Our target was a largely helical protein chain listed as cingulin from Streptococcus, possibly a single domain of it. The site ran along its helices, a long strip of aromatic and aliphatic side chains bordered by charged ones.

The target sequence: MKADKSEKERQALYEKILKVDQKEDEFMTMKRQYEISLANFATDFQYLTTRMEHLLYEHPQSSAALSRDLSETQYLNRQVKNYVDVQMDELGKLSRQTRKTMEEEREKLTKERNSLPWE

We began with a 73-residue, two-helix minibinder: MEEELKVLEEQYELLERQAQRGGQFIKLVEFAWDFAGLDTDDFFEHAEKALSLLKRITKEMQELIERLEERLK

Backbone model:
């Protein structure tokens, strides 16, 4: 009656394996977009902060006010670099764990498919 | 207005879009949880702390920009 049962199961498992691959590609695309966004943020923030420092030197109100505003600007620049570095590290951890889980699922499905009788 | 006010405006625009950038990481964590079944509690906790830090940076830079705008008037 169901000589095609292994064929249908084999095809269904193949489609599940393709789905895992598709989802991994989606994840890696989102990961790359976020990496670009972080790099652009760091670059843009540094550029604008550098221009703001020039404004502070050209339009000082007092030596104390200049010193305070320059120190705050430099502090915020360091905070952004730290934020970007921390986010890149966390992204690396997330990516490794996600890909490991997807690889394990792919291996499980492949073993299930390979174990099916030939009909 | 002056080119200097344009620099400050560009900084406002950069900062205003930070919530969108913070949301990109959260979407990745949600994807990993939804599809890969990854235990993501630590990643969500990290994402919340990182968003809070980004909001503080944004607030502090906005206050600095306001001081500079007043100086340029």

All the structures and binding effects here were computed, not measured, and could be mistaken. Each design made three swaps in the binder that had done best so far, the current lead.

## Design 1

If tested, V7L, H46N and L64A were predicted to come out level with the start. A64 gave up most of its packing around target M52, L7 lost target L55, and N46 hydrogen-bonded to target E90. The changes may have offset one another, and the start remained the current lead.

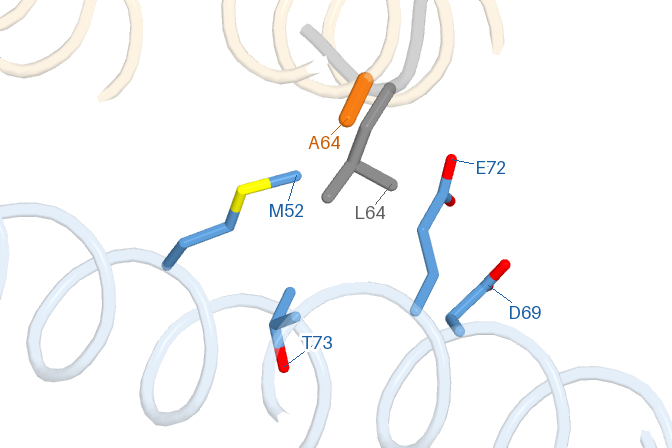
L64A is shown by target M52, D69, E72 and T73, with the old side chain gray, the new orange and the target's residues blue. Dashes in these pictures mark polar contacts in a single prediction; some don't hold up in repeat predictions, and the text doesn't count them.

## Design 2

F31Y, F43D and T58L were a predicted gain for binding. Y31 kept the ring against target K23, E26, F27 and M30 and added a hydrogen bond to E26, a plausible benefit, though never isolated. D43 lost packing and sat near the like-charged target E90, while L58 made no lasting contact. All three were carried forward.

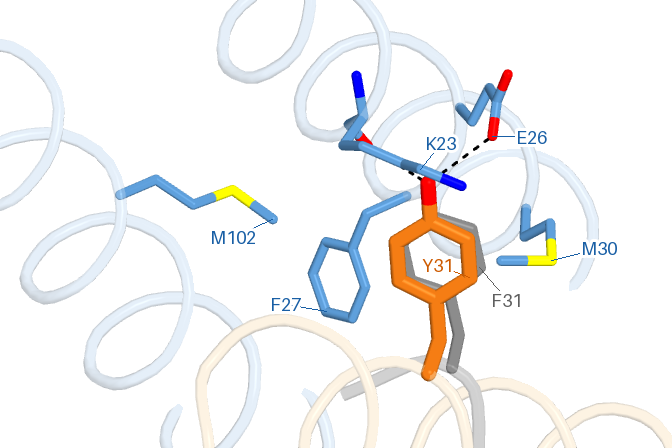
F31Y is shown with target K23, E26, F27 and M30.

## Design 3

E10Q, L14I and L38R versus the current lead: weaker, by prediction. Branched I14 lost leucine's fit against target F41, F45 and L48, Q10 left L48, and R38, in the binder's loop, left target Q97 and T98. Lost packing probably explained it.

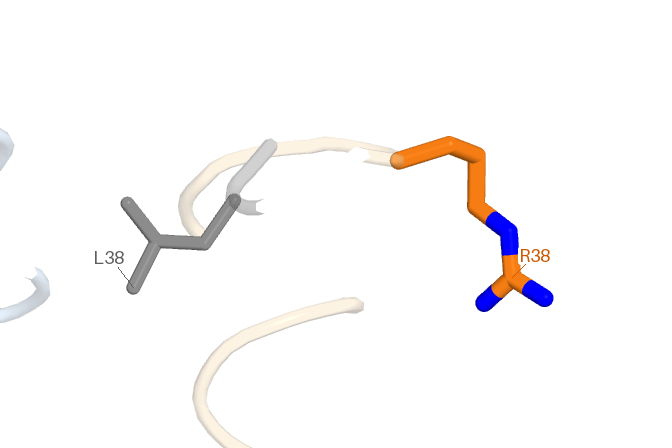
L38R is shown with the old binder laid onto the new pose.

## Design 4

Bottom line on E10S, L53F and L54A: much poorer predicted binding. F53 added target Q79, but little A54 only grazed target Y83, and S10 lost target L48. Shortening two side chains perhaps cost more than the ring returned.

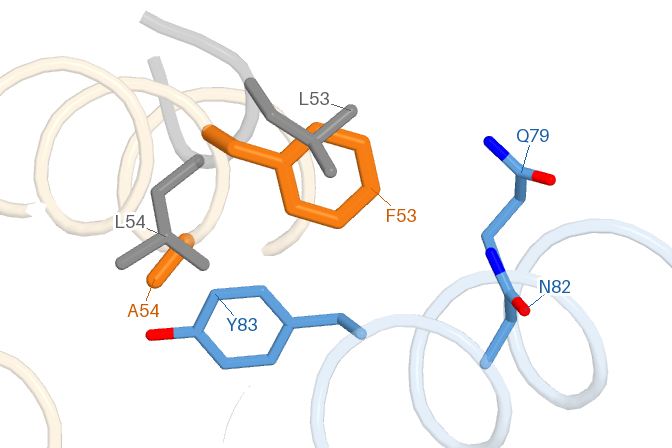
L53F and L54A appear beside target Q79, N82 and Y83.

## Design 5

E10Y, A36Y and L68Y seemed to diminish modelled affinity. Yet Y68 spread over target M52, L55, L56 and H59, and Y36 reached target M102. Y10 did lose target L48, but the contacts offered no clear explanation.

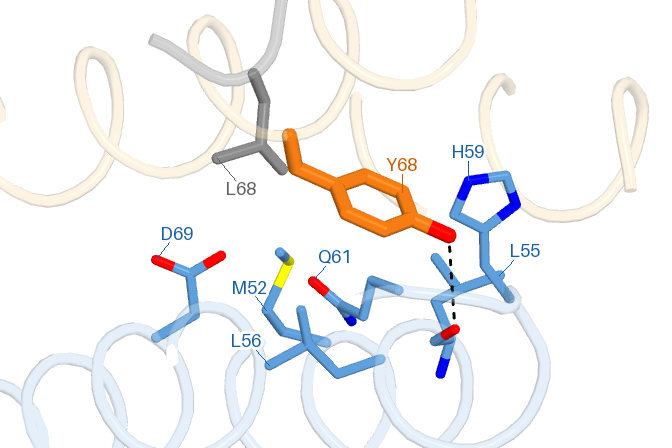
L68Y is shown among target M52, L55, L56 and H59.

## Design 6

E4N, E10R and A32S were expected to weaken binding greatly. Shorter N4 lost a hydrogen bond to target H59 and most of its packing, and R10 left target L48. A new hydrogen bond from S32 to target T98 apparently could not compensate.

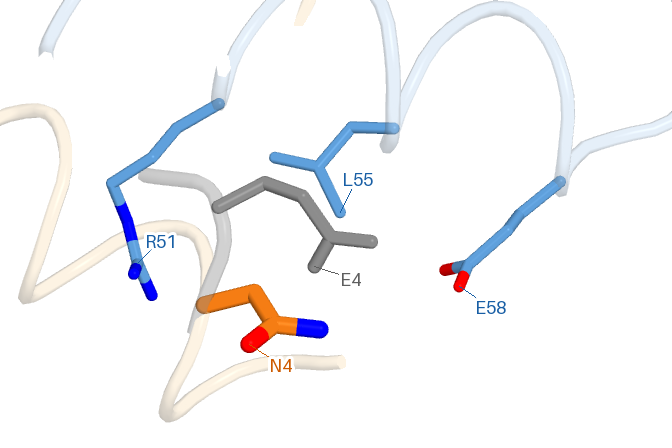
E4N appears by target R51, L55 and E58, with the old binder overlaid.

## Design 7

Q11L, Q18Y and L53Y were predicted to come out behind the current lead. L11 could not keep glutamine's hydrogen bond to target T49. Y18 traded a bond to target Y83 for others to F41 and D44, and Y53 bonded to target Q79, leaving the cause unclear.

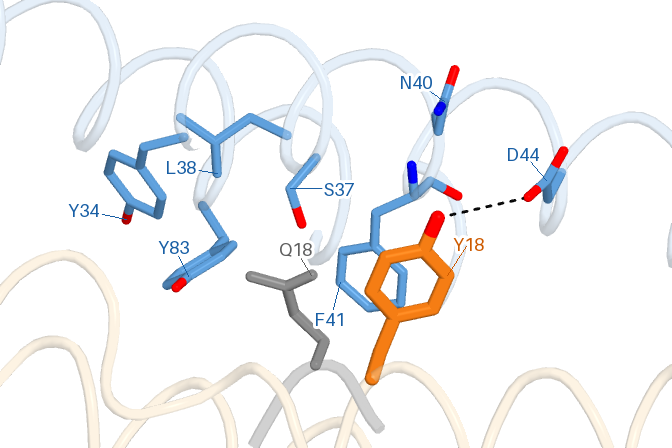
Q18Y is shown with target N40, F41, D44 and Y83.

## Design 8

L15Y, L28W and Y31R were a large computed loss for binding. The binder could not be placed reliably, so its new contacts were unknown. Binder L28 and Y31 had both covered target F27 and M30, a greasy patch that may have resisted the added bulk and charge.

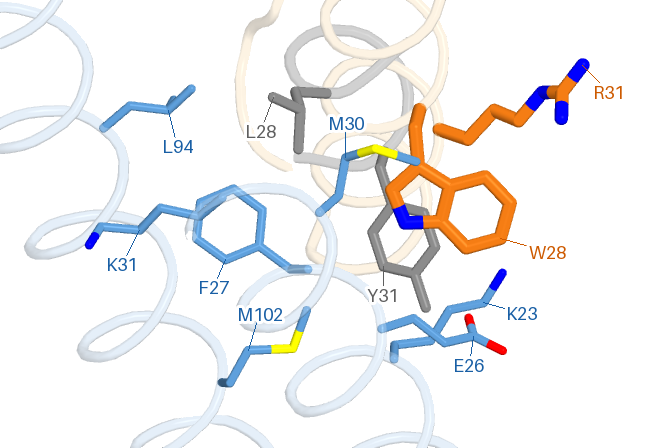
L28W and Y31R are drawn with target E26, F27, M30 and K31.

## Design 9

E3Q, L28Y and V29W versus the current lead: far weaker, as modelled. The binder shifted, with W29 taking over target F27 and K31 and Y28 holding only target M30. Q3 lost target L55. Two big neighboring rings may have crowded the interface.

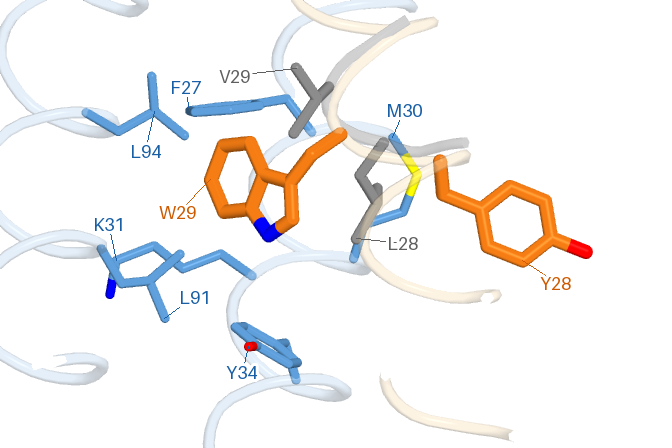
L28Y and V29W appear by target F27, M30, K31 and L94, with the old binder overlaid.

## Design 10

Bottom line on E10Y, D43V and L54H: much poorer computed binding. V43 removed a like-charge pairing with target E90, and H54 hydrogen-bonded to target Y83. However, Y10 lost target L48, and polar histidine may have been costly to bury against target F41 and Y83.

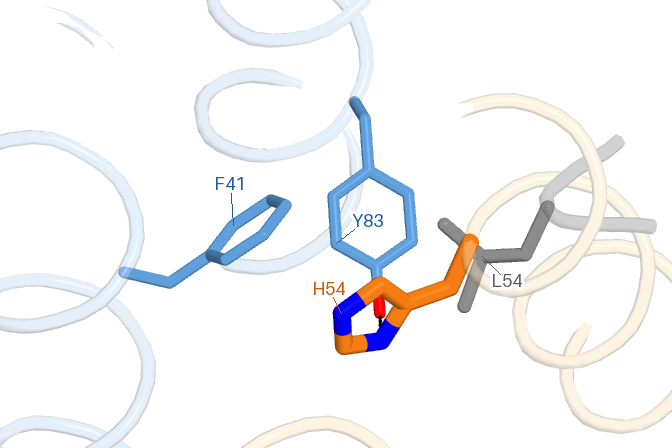
L54H is shown beside target F41 and Y83.

## Design 11

L8A, F35I and I57E seemed to diminish predicted affinity sharply. A8 lost target M52, and I35 lost target V20. E57 left target V80 and put a charge against target L76, probably a poor match for that oily surface.

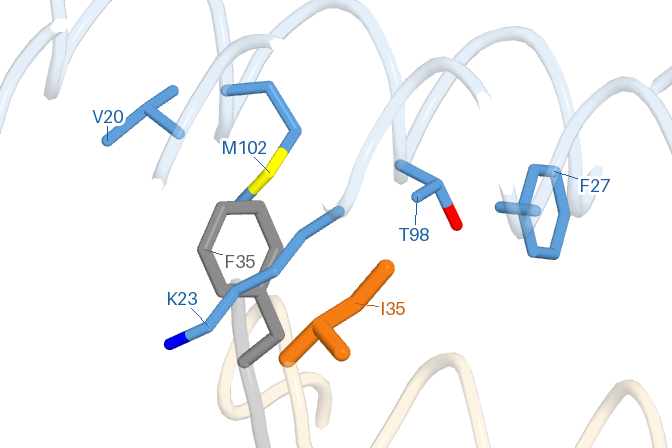
F35I appears with target V20, K23, T98 and M102.

## Design 12

L8F, R21W and L28M were expected to weaken binding severely. F8 moved from target M52 to L55, and W21, for all its size, still touched only target S37. Flexible M28 actually added target Y34 and L91, so the contacts did not explain so large a drop.

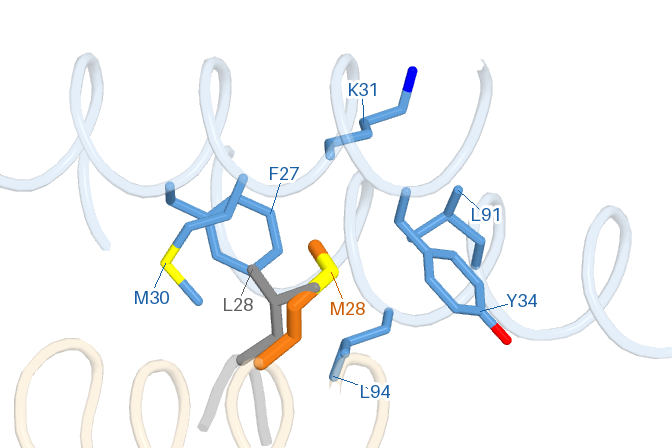
L28M is shown among target F27, M30, Y34 and L91.

## Design 13

If tested, E3D, L53M and L54M were predicted to trail the current lead. Shorter D3 lost target L55, and M53 only brushed target Y83. Those losses may have outweighed M54's added contact with target F41.

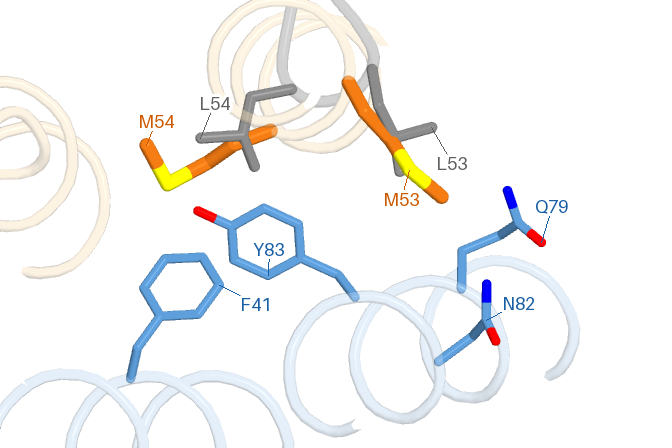
L53M and L54M appear by target F41, Q79 and Y83.

## Design 14

Q11V, R21L and Q24M were a computed gain for binding. Where arginine had met only target S37, L21 nestled against Y34, S37, L38 and F41. M24 extended from target Y34 to Q33 and S37. Covering this partly aromatic surface with nonpolar side chains plausibly outweighed V11's lost hydrogen bond to target T49. This became the current lead.

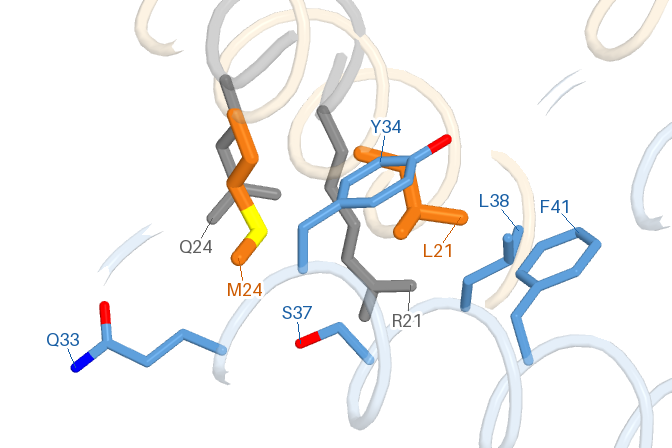
R21L and Q24M are shown with target Q33, Y34, S37, L38 and F41.

## Design 15

L28F, A36D and E60Q versus the current lead: weaker, by prediction. Charged D36 lost alanine's contact with target T98 and T101, and F28 left target Y34 while reaching L91 and L94. Removing binder E60's charge near target E72 was apparently not enough.

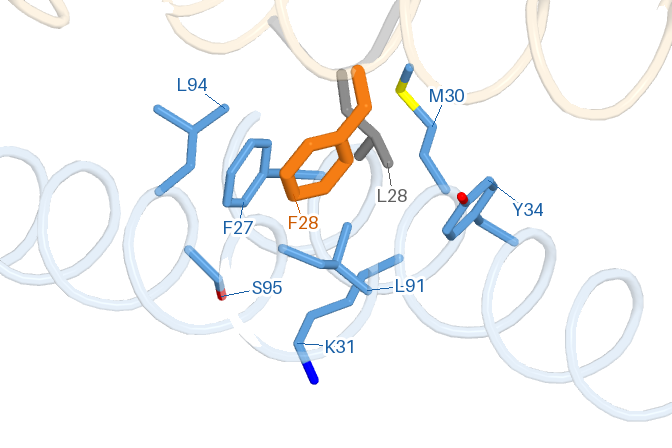
L28F appears among target F27, Y34, L91 and L94.

## Design 16

Bottom line on E10K, F25W and L64K: poorer predicted binding. K10 and K64 formed salt bridges with target D44 and E72 respectively, and W25 added target L94. But K64 abandoned target M52, D69 and T73, and exposed salt bridges may have repaid little.

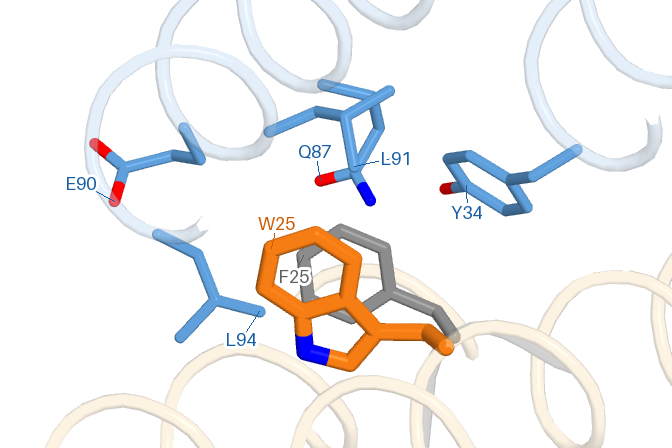
F25W is shown with target Y34, E90, L91 and L94.

## Design 17

Y31E, L64Y and R67K seemed to diminish modelled affinity greatly. E31 paired with target K23, but lost target F27 and faced the like-charged E26. K67 dropped arginine's salt bridges to target D69 and E72. Y64's hydrogen bonds to target D69 apparently fell short of replacing all that.

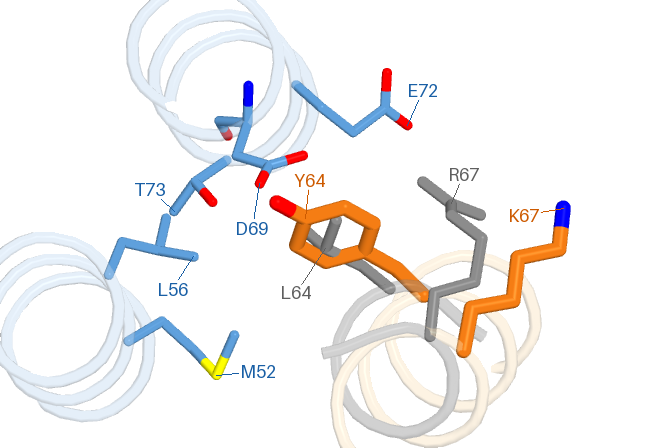
L64Y and R67K appear beside target M52, D69 and E72.

## Design 18

Q18A, H46N and L72V were expected to leave binding about as it was. Binder position 18 only skimmed target F41 either way, and V72 kept target H59. N46 lost target Q87 and E90, suggesting those contacts mattered little. The current lead stayed.

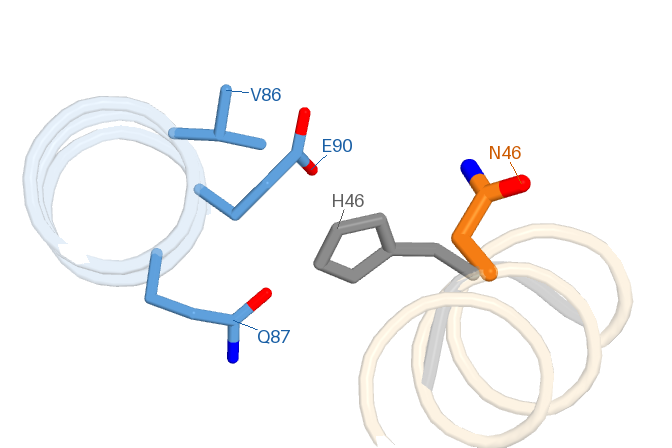
H46N is shown by target V86, Q87 and E90.

## Design 19

E4Q, V7W and L38H were predicted to come out far behind the current lead. The binder sat differently, perhaps to accommodate W7, which left target L48 and R51 and reached H59. Q4 lost its hydrogen bond to target H59, and H38 lost target Q97 and T98.

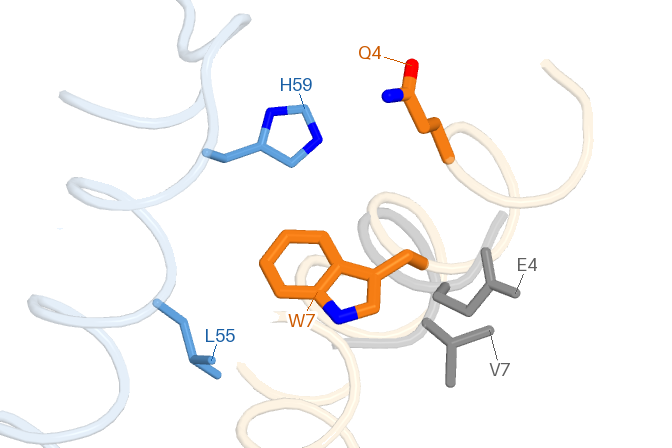
V7W and E4Q appear by target L55 and H59, with the old binder overlaid.

## What the target wanted

The best design overall was design 14, carrying Q11V, R21L, Q24M, F31Y, F43D and T58L: MEEELKVLEEVYELLERQAQLGGMFIKLVEYAWDFAGLDTDDDFEHAEKALSLLKRILKEMQELIERLEERLK

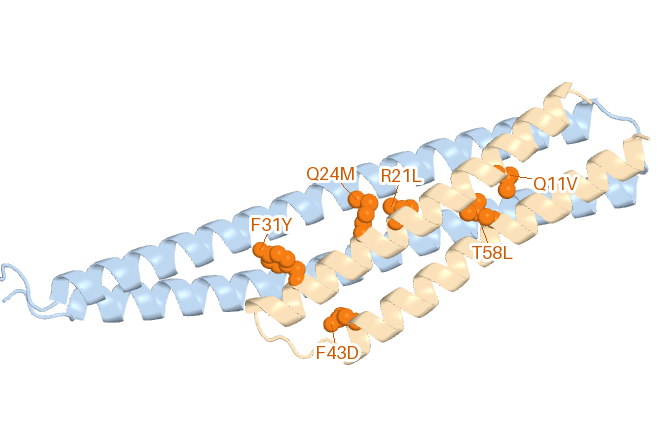
The final complex is shown with the target pale blue, the binder pale orange and side chains changed from the start as orange spheres.

So what should we take away? Swaps always came in threes, so lessons about single positions remained inferences. The predictions favored a long nonpolar face on the first helix: L14, L21, M24 and F25 over the target stretch from Y34 to F45, L28 and a hydrogen-bonding Y31 around target F27, and F35 against target V20. Small V7 and A36, and the loop's L38, extended that packing.

On the second helix, they favored aliphatic L54, I57 and L58 against target F41, F45 and Y83, with L64 and L68 near target M52. Polar contacts secured that end of the complex, with binder E4 bonding to target H59, and binder R67 and R71 pairing with target D69. Binder positions 18, 46 and 72 tolerated smaller side chains.

The predictions disfavored every design that replaced binder E10, L28, L53 or L54, along with bulk at position 7 and charges at 31, 36, 38, 57 or 64. Extra rings, hydrogen bonds and salt bridges were no guarantee. Above all, they favored adding close-fitting contacts along the first helix while keeping its central packing intact.